The binder covers a surface of the target, a DUF192 domain-containing protein from Sphingomonadales, that consists of a short helical stretch and neighbouring loops, with aromatic side chains set among polar and positively charged ones. The binder is a 64-residue minibinder. Every structure and outcome described here is computed, and none is measured.

Target sequence: MNRFFTLMLGALIALSSCAAPTDARQSDAGAESTGETASPAKAPSGLDLVPLTITSNGKTHEFTVEVARTSREQARGLMFRTELAPDAGMIFPFDRVRPASFWMKDTPTSLDIIFVRADGTIESIAANTTPYSLESVQSGEPVAGVLEILAGRSAELGISPGDRVSWTESWDPAKRRGQ

Starting binder sequence: DKDEEYYYEGLQVLMNMGYTLKEAKKILKKLMKSDDFEDVMEDEDDVYENMKKLAKKHGFKIFE

A model of the two together, with the target as the first chain:
């Protein structure tokens, strides 16, 4: 629609130079859960792909998520992803507990952005975020990381603040460094 | 286009430090004038720590 809005000076180095014209092979994501015991699977993006659960009202909901660890990986996030399976997502574990501000820059798929405390409980949920928006959403308190899933999934599953999110590592940055 | 890339990446780095978007824009406008800024953004493995040091050098409060 709005080609004139892209005349701003360059995009992010790592993302713009190699990512935007990606082949249709993106659809291969999520198929790489091998069931092997030790090594984490890799998503087509090259990110670790790990099991994650959300426990809500005594029920456990299972997801398979990509892990964005480095600054560059977290800056890219789910940018340019046109599809996200209902049980897929991405987590953004922080190296320290701090306030989080996230946006939907270059993100065509609407998301539920879930802010997670160091103890693994949900601090707050920014549901049904607007694709492409440069408006930021923020945690209400310092958090240990973020989980992004397909928009509407938290409401569909009855997921709310205080519910527990668990994955293969601790959310607590201090405990992760000790692991 | 490189300057725009660094601008948006810089905003994301600053927001990941705990700044709001409005704060990040204000901080980044000042930091982009520093001779060190391009080197900070080019060091992909240390961009968070180097940006934090640069922000401290320019008097901005860092979340602990």
């Amino acid at each position: 629609m709005n080609r004139f809005f892209t005349l701003m000076l360059g995009a992010l180095i790592a993302l713009s130079s190699c990512a935007a014209p990606t082949d249709a092979r993106q659809s291969d994501a999520g198929a790489e859960s091998t069931g092997e015991t030790a090594s984490p699977a890799k998503a087509p993006s090259g990110l670790d792909l790990v099991p994650l659960t959300i426990t809500s009202n005594g029920k456990t909901h299972e997801f398979t998520v990509e892990v964005a660890r480095t600054s560059r990986e977290q800056a890219r996030g789910l940018m340019f992803r046109t599809e996200l399976a209902p049980d897929a997502g991405m987590i953004f574990p922080f190296d320290r507990v701090r306030p989080a501000s996230f946006w939907m820059k270059d993100t065509p798929t609407s998301l539920d952005i879930i802010f997670v405390r160091a103890d693994g409980t949900i601090e707050s949920i920014a549901a049904n975020t607007t694709p492409y928006s440069l408006e930021s959403v923020q945690s209400g308190e310092p958090v240990a990381g973020v989980l992004e899933i397909l928009a509407g999934r938290s409401a569909e599953l009855g997921i709310s603040p205080g519910d527990r999110v668990s994955w293969t590592e601790s959310w607590d940055p201090a405990k992760r460094r000790g692991q | 286009d490189k300057d725009e890339e660094y601008y948006y990446e810089g905003l994301q780095v600053l927001m990941n430090m705990g700044y709001t978007l409005k704060e990040a824009k204000k901080i980044l406008k000042k930091l982009m004038k520093s001779d060190d800024f391009e080197d900070v953004m080019e060091d992909e493995d240390d961009v968070y720590e180097n940006m934090k040091k640069l922000a401290k050098k320019h008097g901005f409060k860092i979340f602990e």

In the starting design, the first reference, binder L11, Q12, M15 and L21 gather around target W103. Binder Y8 rests against target K105, Y48 against target S71, and F63 against target P99.

## Trial 1

E to H at position 4, E to D at position 5, Y to F at position 8 and E to Y at position 9 together score far below the reference. The variant cannot be placed reliably. Only binder Y8 had a stable contact, with target K105, but no single mutation can be blamed.

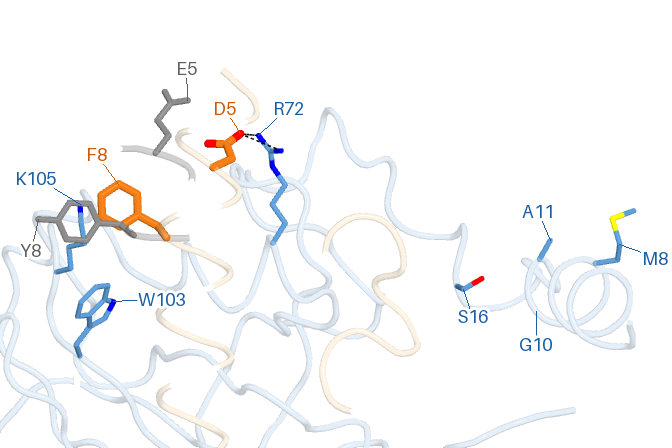
Positions 8 (Y to F) and 5 (E to D) with target residues including W103 and K105; in close-ups, old side chains are gray, new ones orange and target residues blue. Only one of the repeated predictions is pictured each time, with dashes for its possible hydrogen bonds; a bond that most other predictions lack is treated as absent in the text.

## Trial 2

K to N at position 2, Y to H at position 48, K to A at position 52 and E to A at position 64 are expected to hurt greatly. The binding position becomes uncertain. Only binder Y48 had a lasting contact, which a smaller, more polar ring may not sustain against target S71.

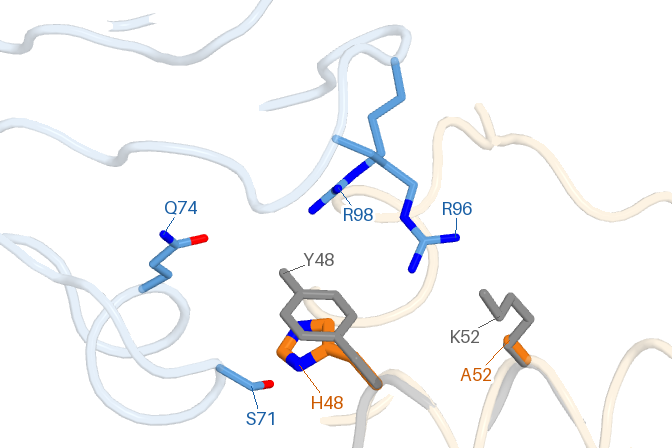
Positions 48 (Y to H) and 52 (K to A), overlaid on the earlier pose, with target S71, Q74, R96 and R98.

## Trial 3

Combining Q to L at position 12, Y to F at position 19, E to Q at position 49 and F to V at position 63 is expected to reduce affinity. No dependable pose emerges. Leucine cannot make binder Q12's side-chain hydrogen bonds, and valine offers target P99 less surface; either could matter.

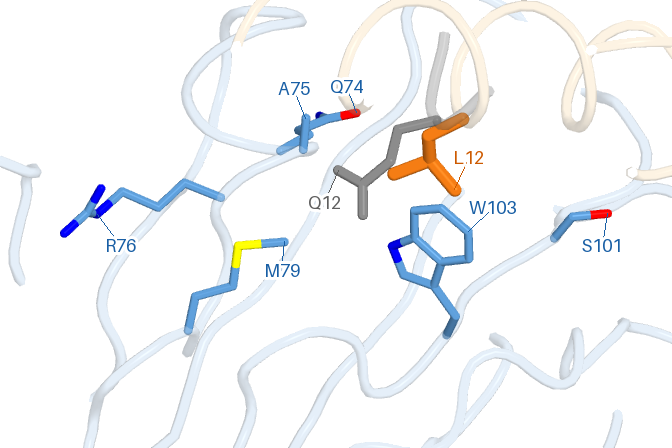
Q to L at position 12, with target A75, M79 and W103.

## Trial 4

With E to V at position 9, E to N at position 49 and E to A at position 64, the design scores far below the reference. Its placement is unreliable. None of these glutamates held the target steadily, so contacts do not explain the drop.

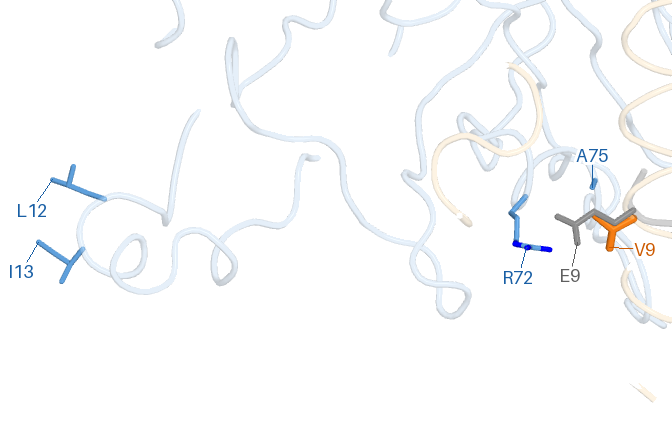
E to V at position 9, with target R72 and A75.

## Trial 5

Q to R at position 12, M to L at position 17, Y to I at position 48 and K to V at position 52 are expected to reduce affinity sharply. The complex is poorly defined. Two contacts are altered at once: binder Q12 on target A75 and W103, and binder Y48 on target S71.

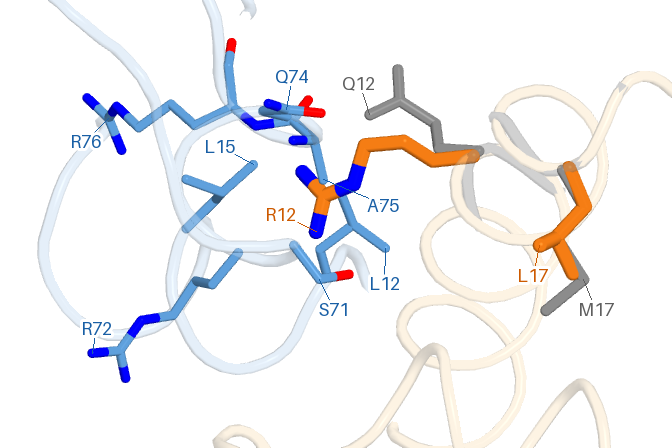
Positions 12 (Q to R) and 17 (M to L), overlaid on the earlier pose, with target S71, R72, A75 and R76.

## Trial 6

D to F at position 3, E to M at position 5, M to Q at position 15 and E to K at position 49 are expected to hurt. Docking is again uncertain. Among these residues, only binder M15 sat against the target, at S101 and W103.

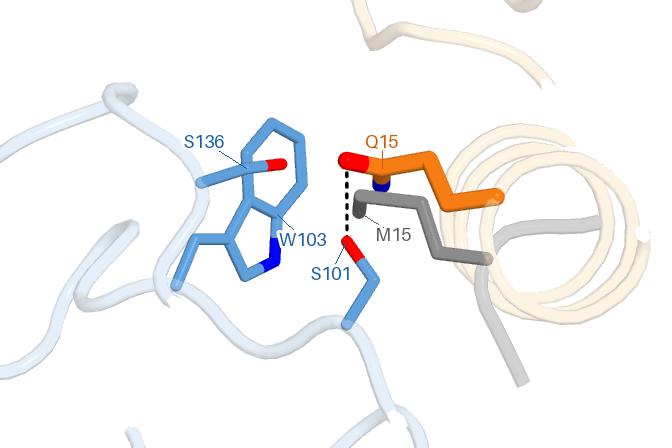
M to Q at position 15, with target S101, W103 and S136.

## Trial 7

D to E at position 1 with M to Q at position 15 scores far below the reference. No trustworthy pose remains. The first mutation is conservative and involves no stable contact, which points to the second: a polar amide probably covers target W103 less well than methionine.

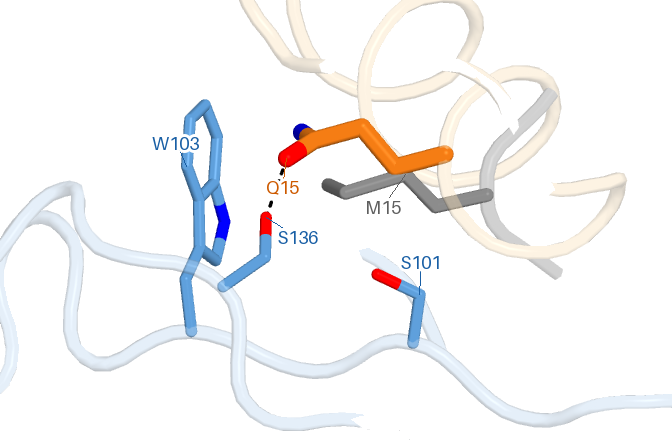
M to Q at position 15, with target S101, W103 and S136.

## Trial 8

V to G at position 47 scores about level with the reference. The pose moves, but neither residue engages the target consistently. The starting design remains the reference.

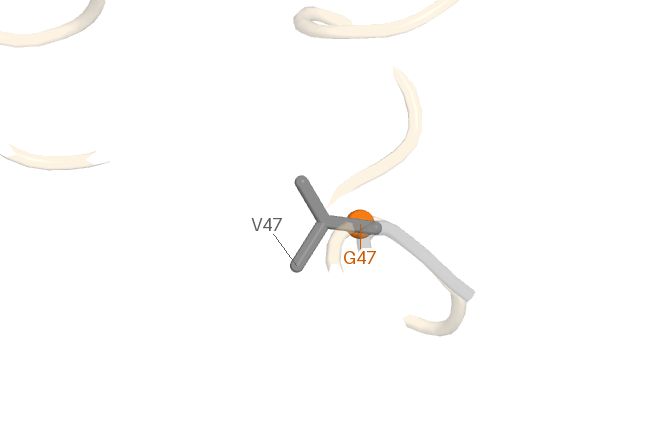
V to G at position 47, with the old binder overlaid on the new pose and no target residue close enough to draw.

## Trial 9

N to L at position 16, M to L at position 17, Y to F at position 19 and D to N at position 46 are expected to enhance affinity. All four carry forward. In a shifted pose, binder L16 keeps the backbone hydrogen bond to target R98 and adds packing against target Q74 and A75, a plausible but unisolated source of the gain. Binder F19 retains the backbone bond to target S101, which needs no hydroxyl, and binder F63 now also reaches target R98.

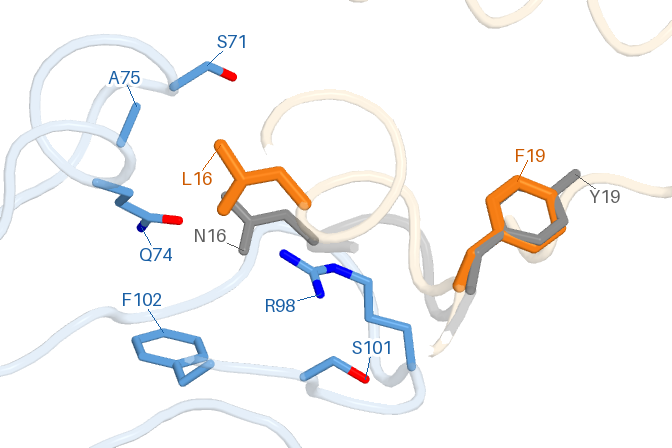
Positions 16 (N to L) and 19 (Y to F), with target Q74, A75, R98 and S101.

## Trial 10

A large loss of affinity is expected from Q to M at position 12, M to Y at position 15 and T to Q at position 20. The variant has no reliable placement. Methionine cannot replace binder Q12's hydrogen bond to the target A75 backbone, and tyrosine may crowd target W103. Binder T20's contact with target Q138 is also at stake.

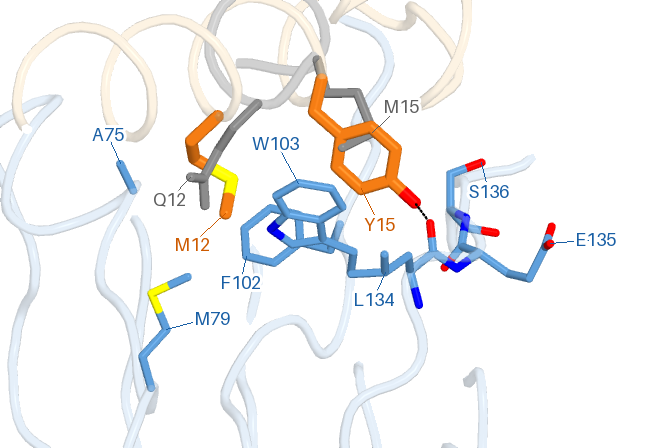
Positions 15 (M to Y) and 12 (Q to M), with target A75, F102 and W103.

## Trial 11

L to I at position 28, V to G at position 47 and F to Y at position 63 score above the reference. All three are kept. Binder Y63 preserves the ring's contacts with target R98, P99 and P142 and adds a backbone hydrogen bond to target R96. Binder L17 and Y48 also bond to that arginine, and binder L16 meets target S71. Binder I28 and G47 make no stable contact, though indirect effects are possible.

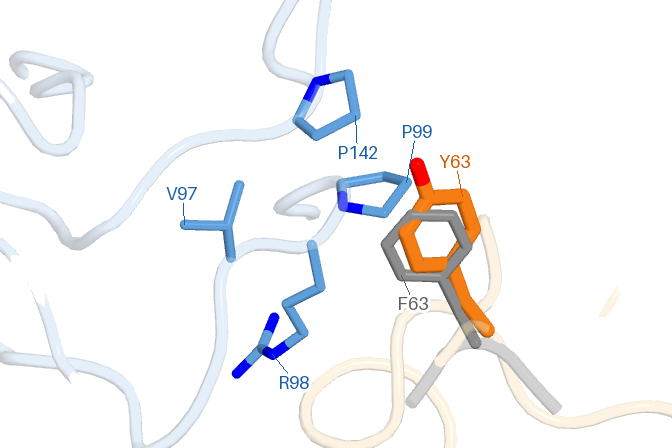
F to Y at position 63, with target R98, P99 and P142.

## Trial 12

Y to Q at position 63 and E to Y at position 64 are expected to hurt badly. Binder Q63 disengages, and Y64 takes over the packing against target R98, P99 and P142. The pose shifts, the backbone bonds from binder positions 17 and 63 to target R96 disappear, and binder K52 approaches that like-charged arginine. Moving the ring along by one residue seems to displace the wider interface.

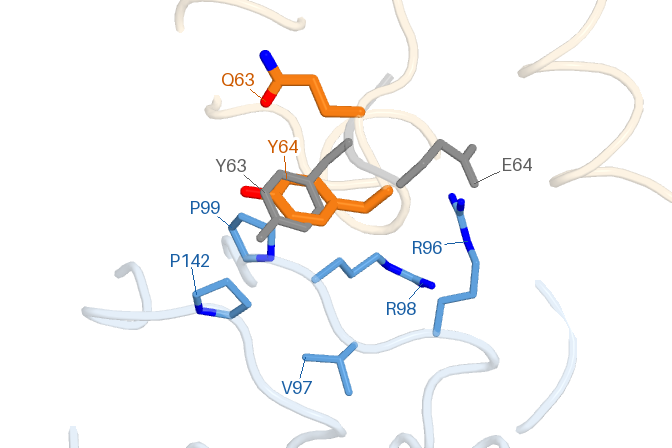
Positions 64 (E to Y) and 63 (Y to Q), with target R96, R98, P99 and P142.

## Trial 13

E to F at position 9 is expected to help. It joins the reference. The glutamate had no lasting partner, whereas the ring lies against target A75, whose methyl group suits a nonpolar neighbour. The binder repositions: its E44 and G47 form backbone hydrogen bonds to target S71, and its L16 trades target S71 for F102. Binder Y8 loses target L134, and binder L17 its bond to target R96. Tyrosine and valine at position 9 fared poorly, but only alongside other mutations.

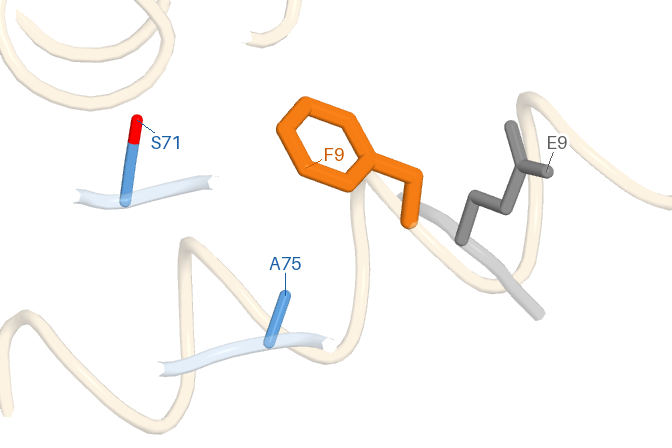
E to F at position 9, with target S71 and A75.

## Trial 14

The pair M to I at position 51 and K to P at position 52 scores above the reference. Both carry forward. Neither new residue holds the target, and the old lysine only grazed target D95. Elsewhere, binder F9 gains target S71, binder Y48 gains target T70, and the backbones of binder E44 and target R72 hydrogen-bond, while binder L21 leaves target S136. The benefit may come from reshaping the binder's fourth helix, since proline constrains the backbone.

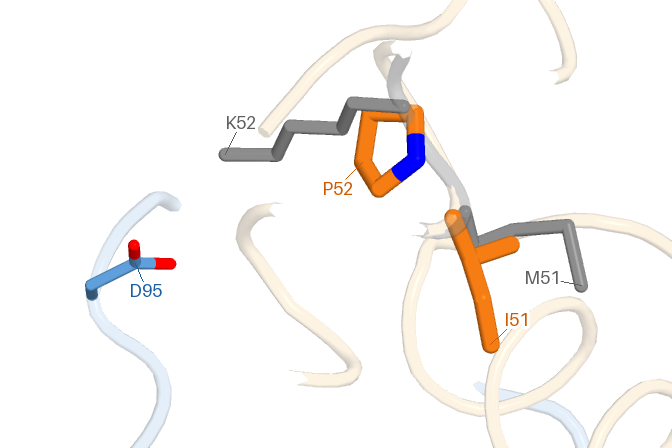
Positions 52 (K to P) and 51 (M to I), with target D95.

## Trial 15

E to Q at position 44, D to W at position 45 and Y to L at position 48 are expected to reduce affinity greatly. Both salt bridges to target R72 vanish, along with binder Y48's hydrogen bond to target Q74. Binder W45 and L48 lean on target R72 instead, and the shifted pose pulls binder F9 off target S71 and A75. Nonpolar packing appears a poor substitute for this polar network.

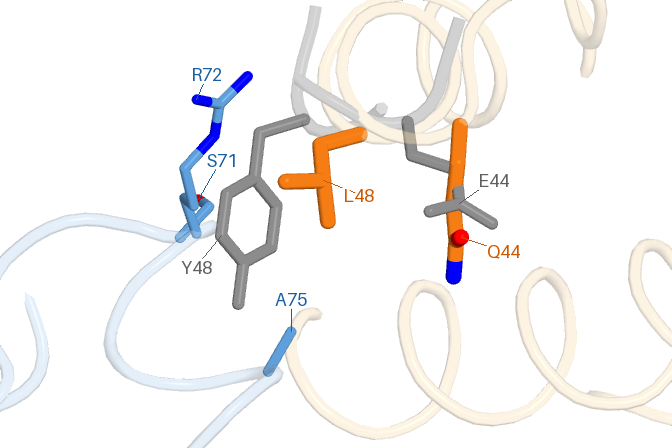
Positions 48 (Y to L) and 44 (E to Q), with the old binder overlaid on the new pose, and target S71, R72 and A75.

## Trial 16

L to F at position 17 scores far below the reference. The leucine only brushed target R98, and the ring adds just a marginal contact with target S71. Yet the pose changes: binder F9 loses target S71 and A75, and binder M15 loses target F102. The bulkier side chain may disturb how the first helix sits.

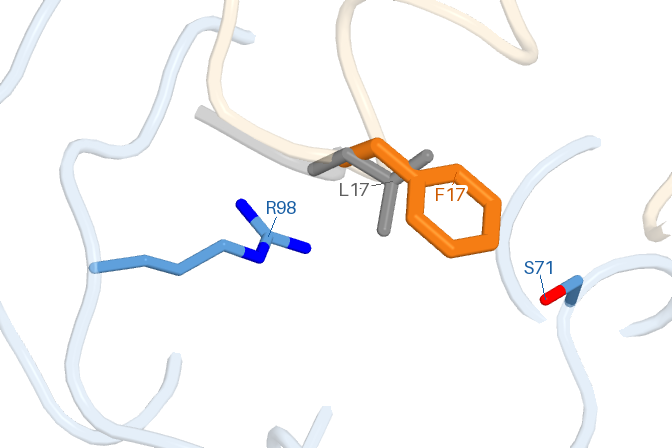
L to F at position 17, with target S71 and R98.

## Trial 17

L to K at position 17 is expected to hurt. The lysine brings a positive charge close to target R98, so repulsion is a likely cause. Leucine stays.

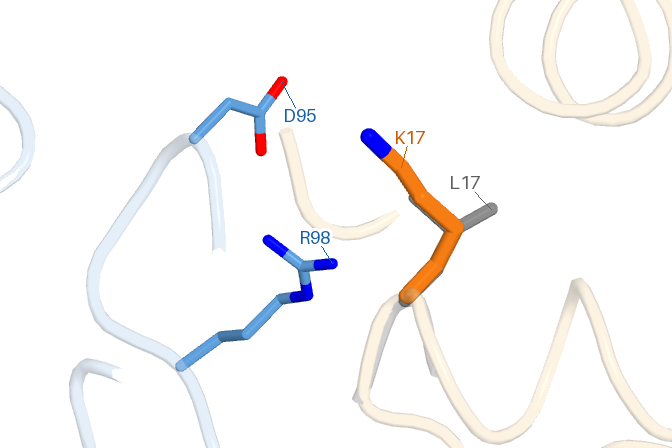
L to K at position 17, with target D95 and R98.

## The final design

The best design is the one from trial 14. It scores far above the start, and its predicted interface is confident.

Final binder sequence: DKDEEYYYFGLQVLMLLGFTLKEAKKIIKKLMKSDDFEDVMEDEDNGYENIPKLAKKHGFKIYE

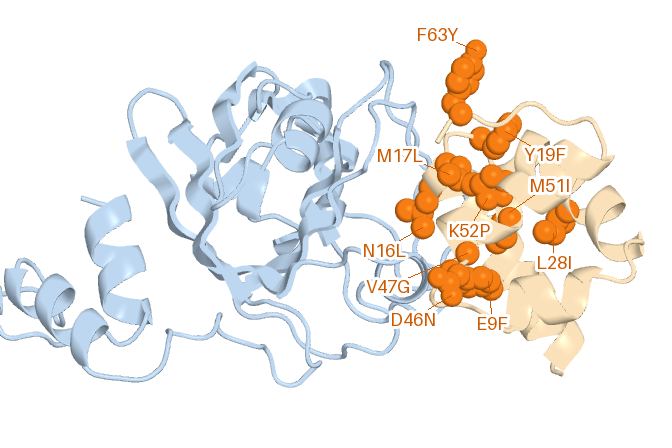
The final complex, with the target pale blue, the binder pale orange and side chains that differ from the start as orange spheres.

## What the predictions favor

The predictions favor nonpolar cover for target W103 and F102, supplied by binder Y8, L11, M15, L16 and L21. Binder Q12 adds an amide that bonds to the target A75 backbone. Every variant replacing binder Q12 or M15 scores lower, though always with other mutations present.

At the target's helical stretch, they favor phenylalanine at binder position 9 against target S71 and A75, the one gain traced to a single mutation. Acidic residues at binder positions 44 and 45 pair with target R72, and tyrosine at position 48 combines packing with a hydrogen bond to target Q74. Backbone hydrogen bonds from binder L16, F19, G47 and E64 reach target R98, S101, S71 and R96, respectively.

The predictions argue against a bulky ring or positive charge at binder position 17, against moving the aromatic residue from position 63 to 64, and against stripping the acids and tyrosine from the binder face beside target R72.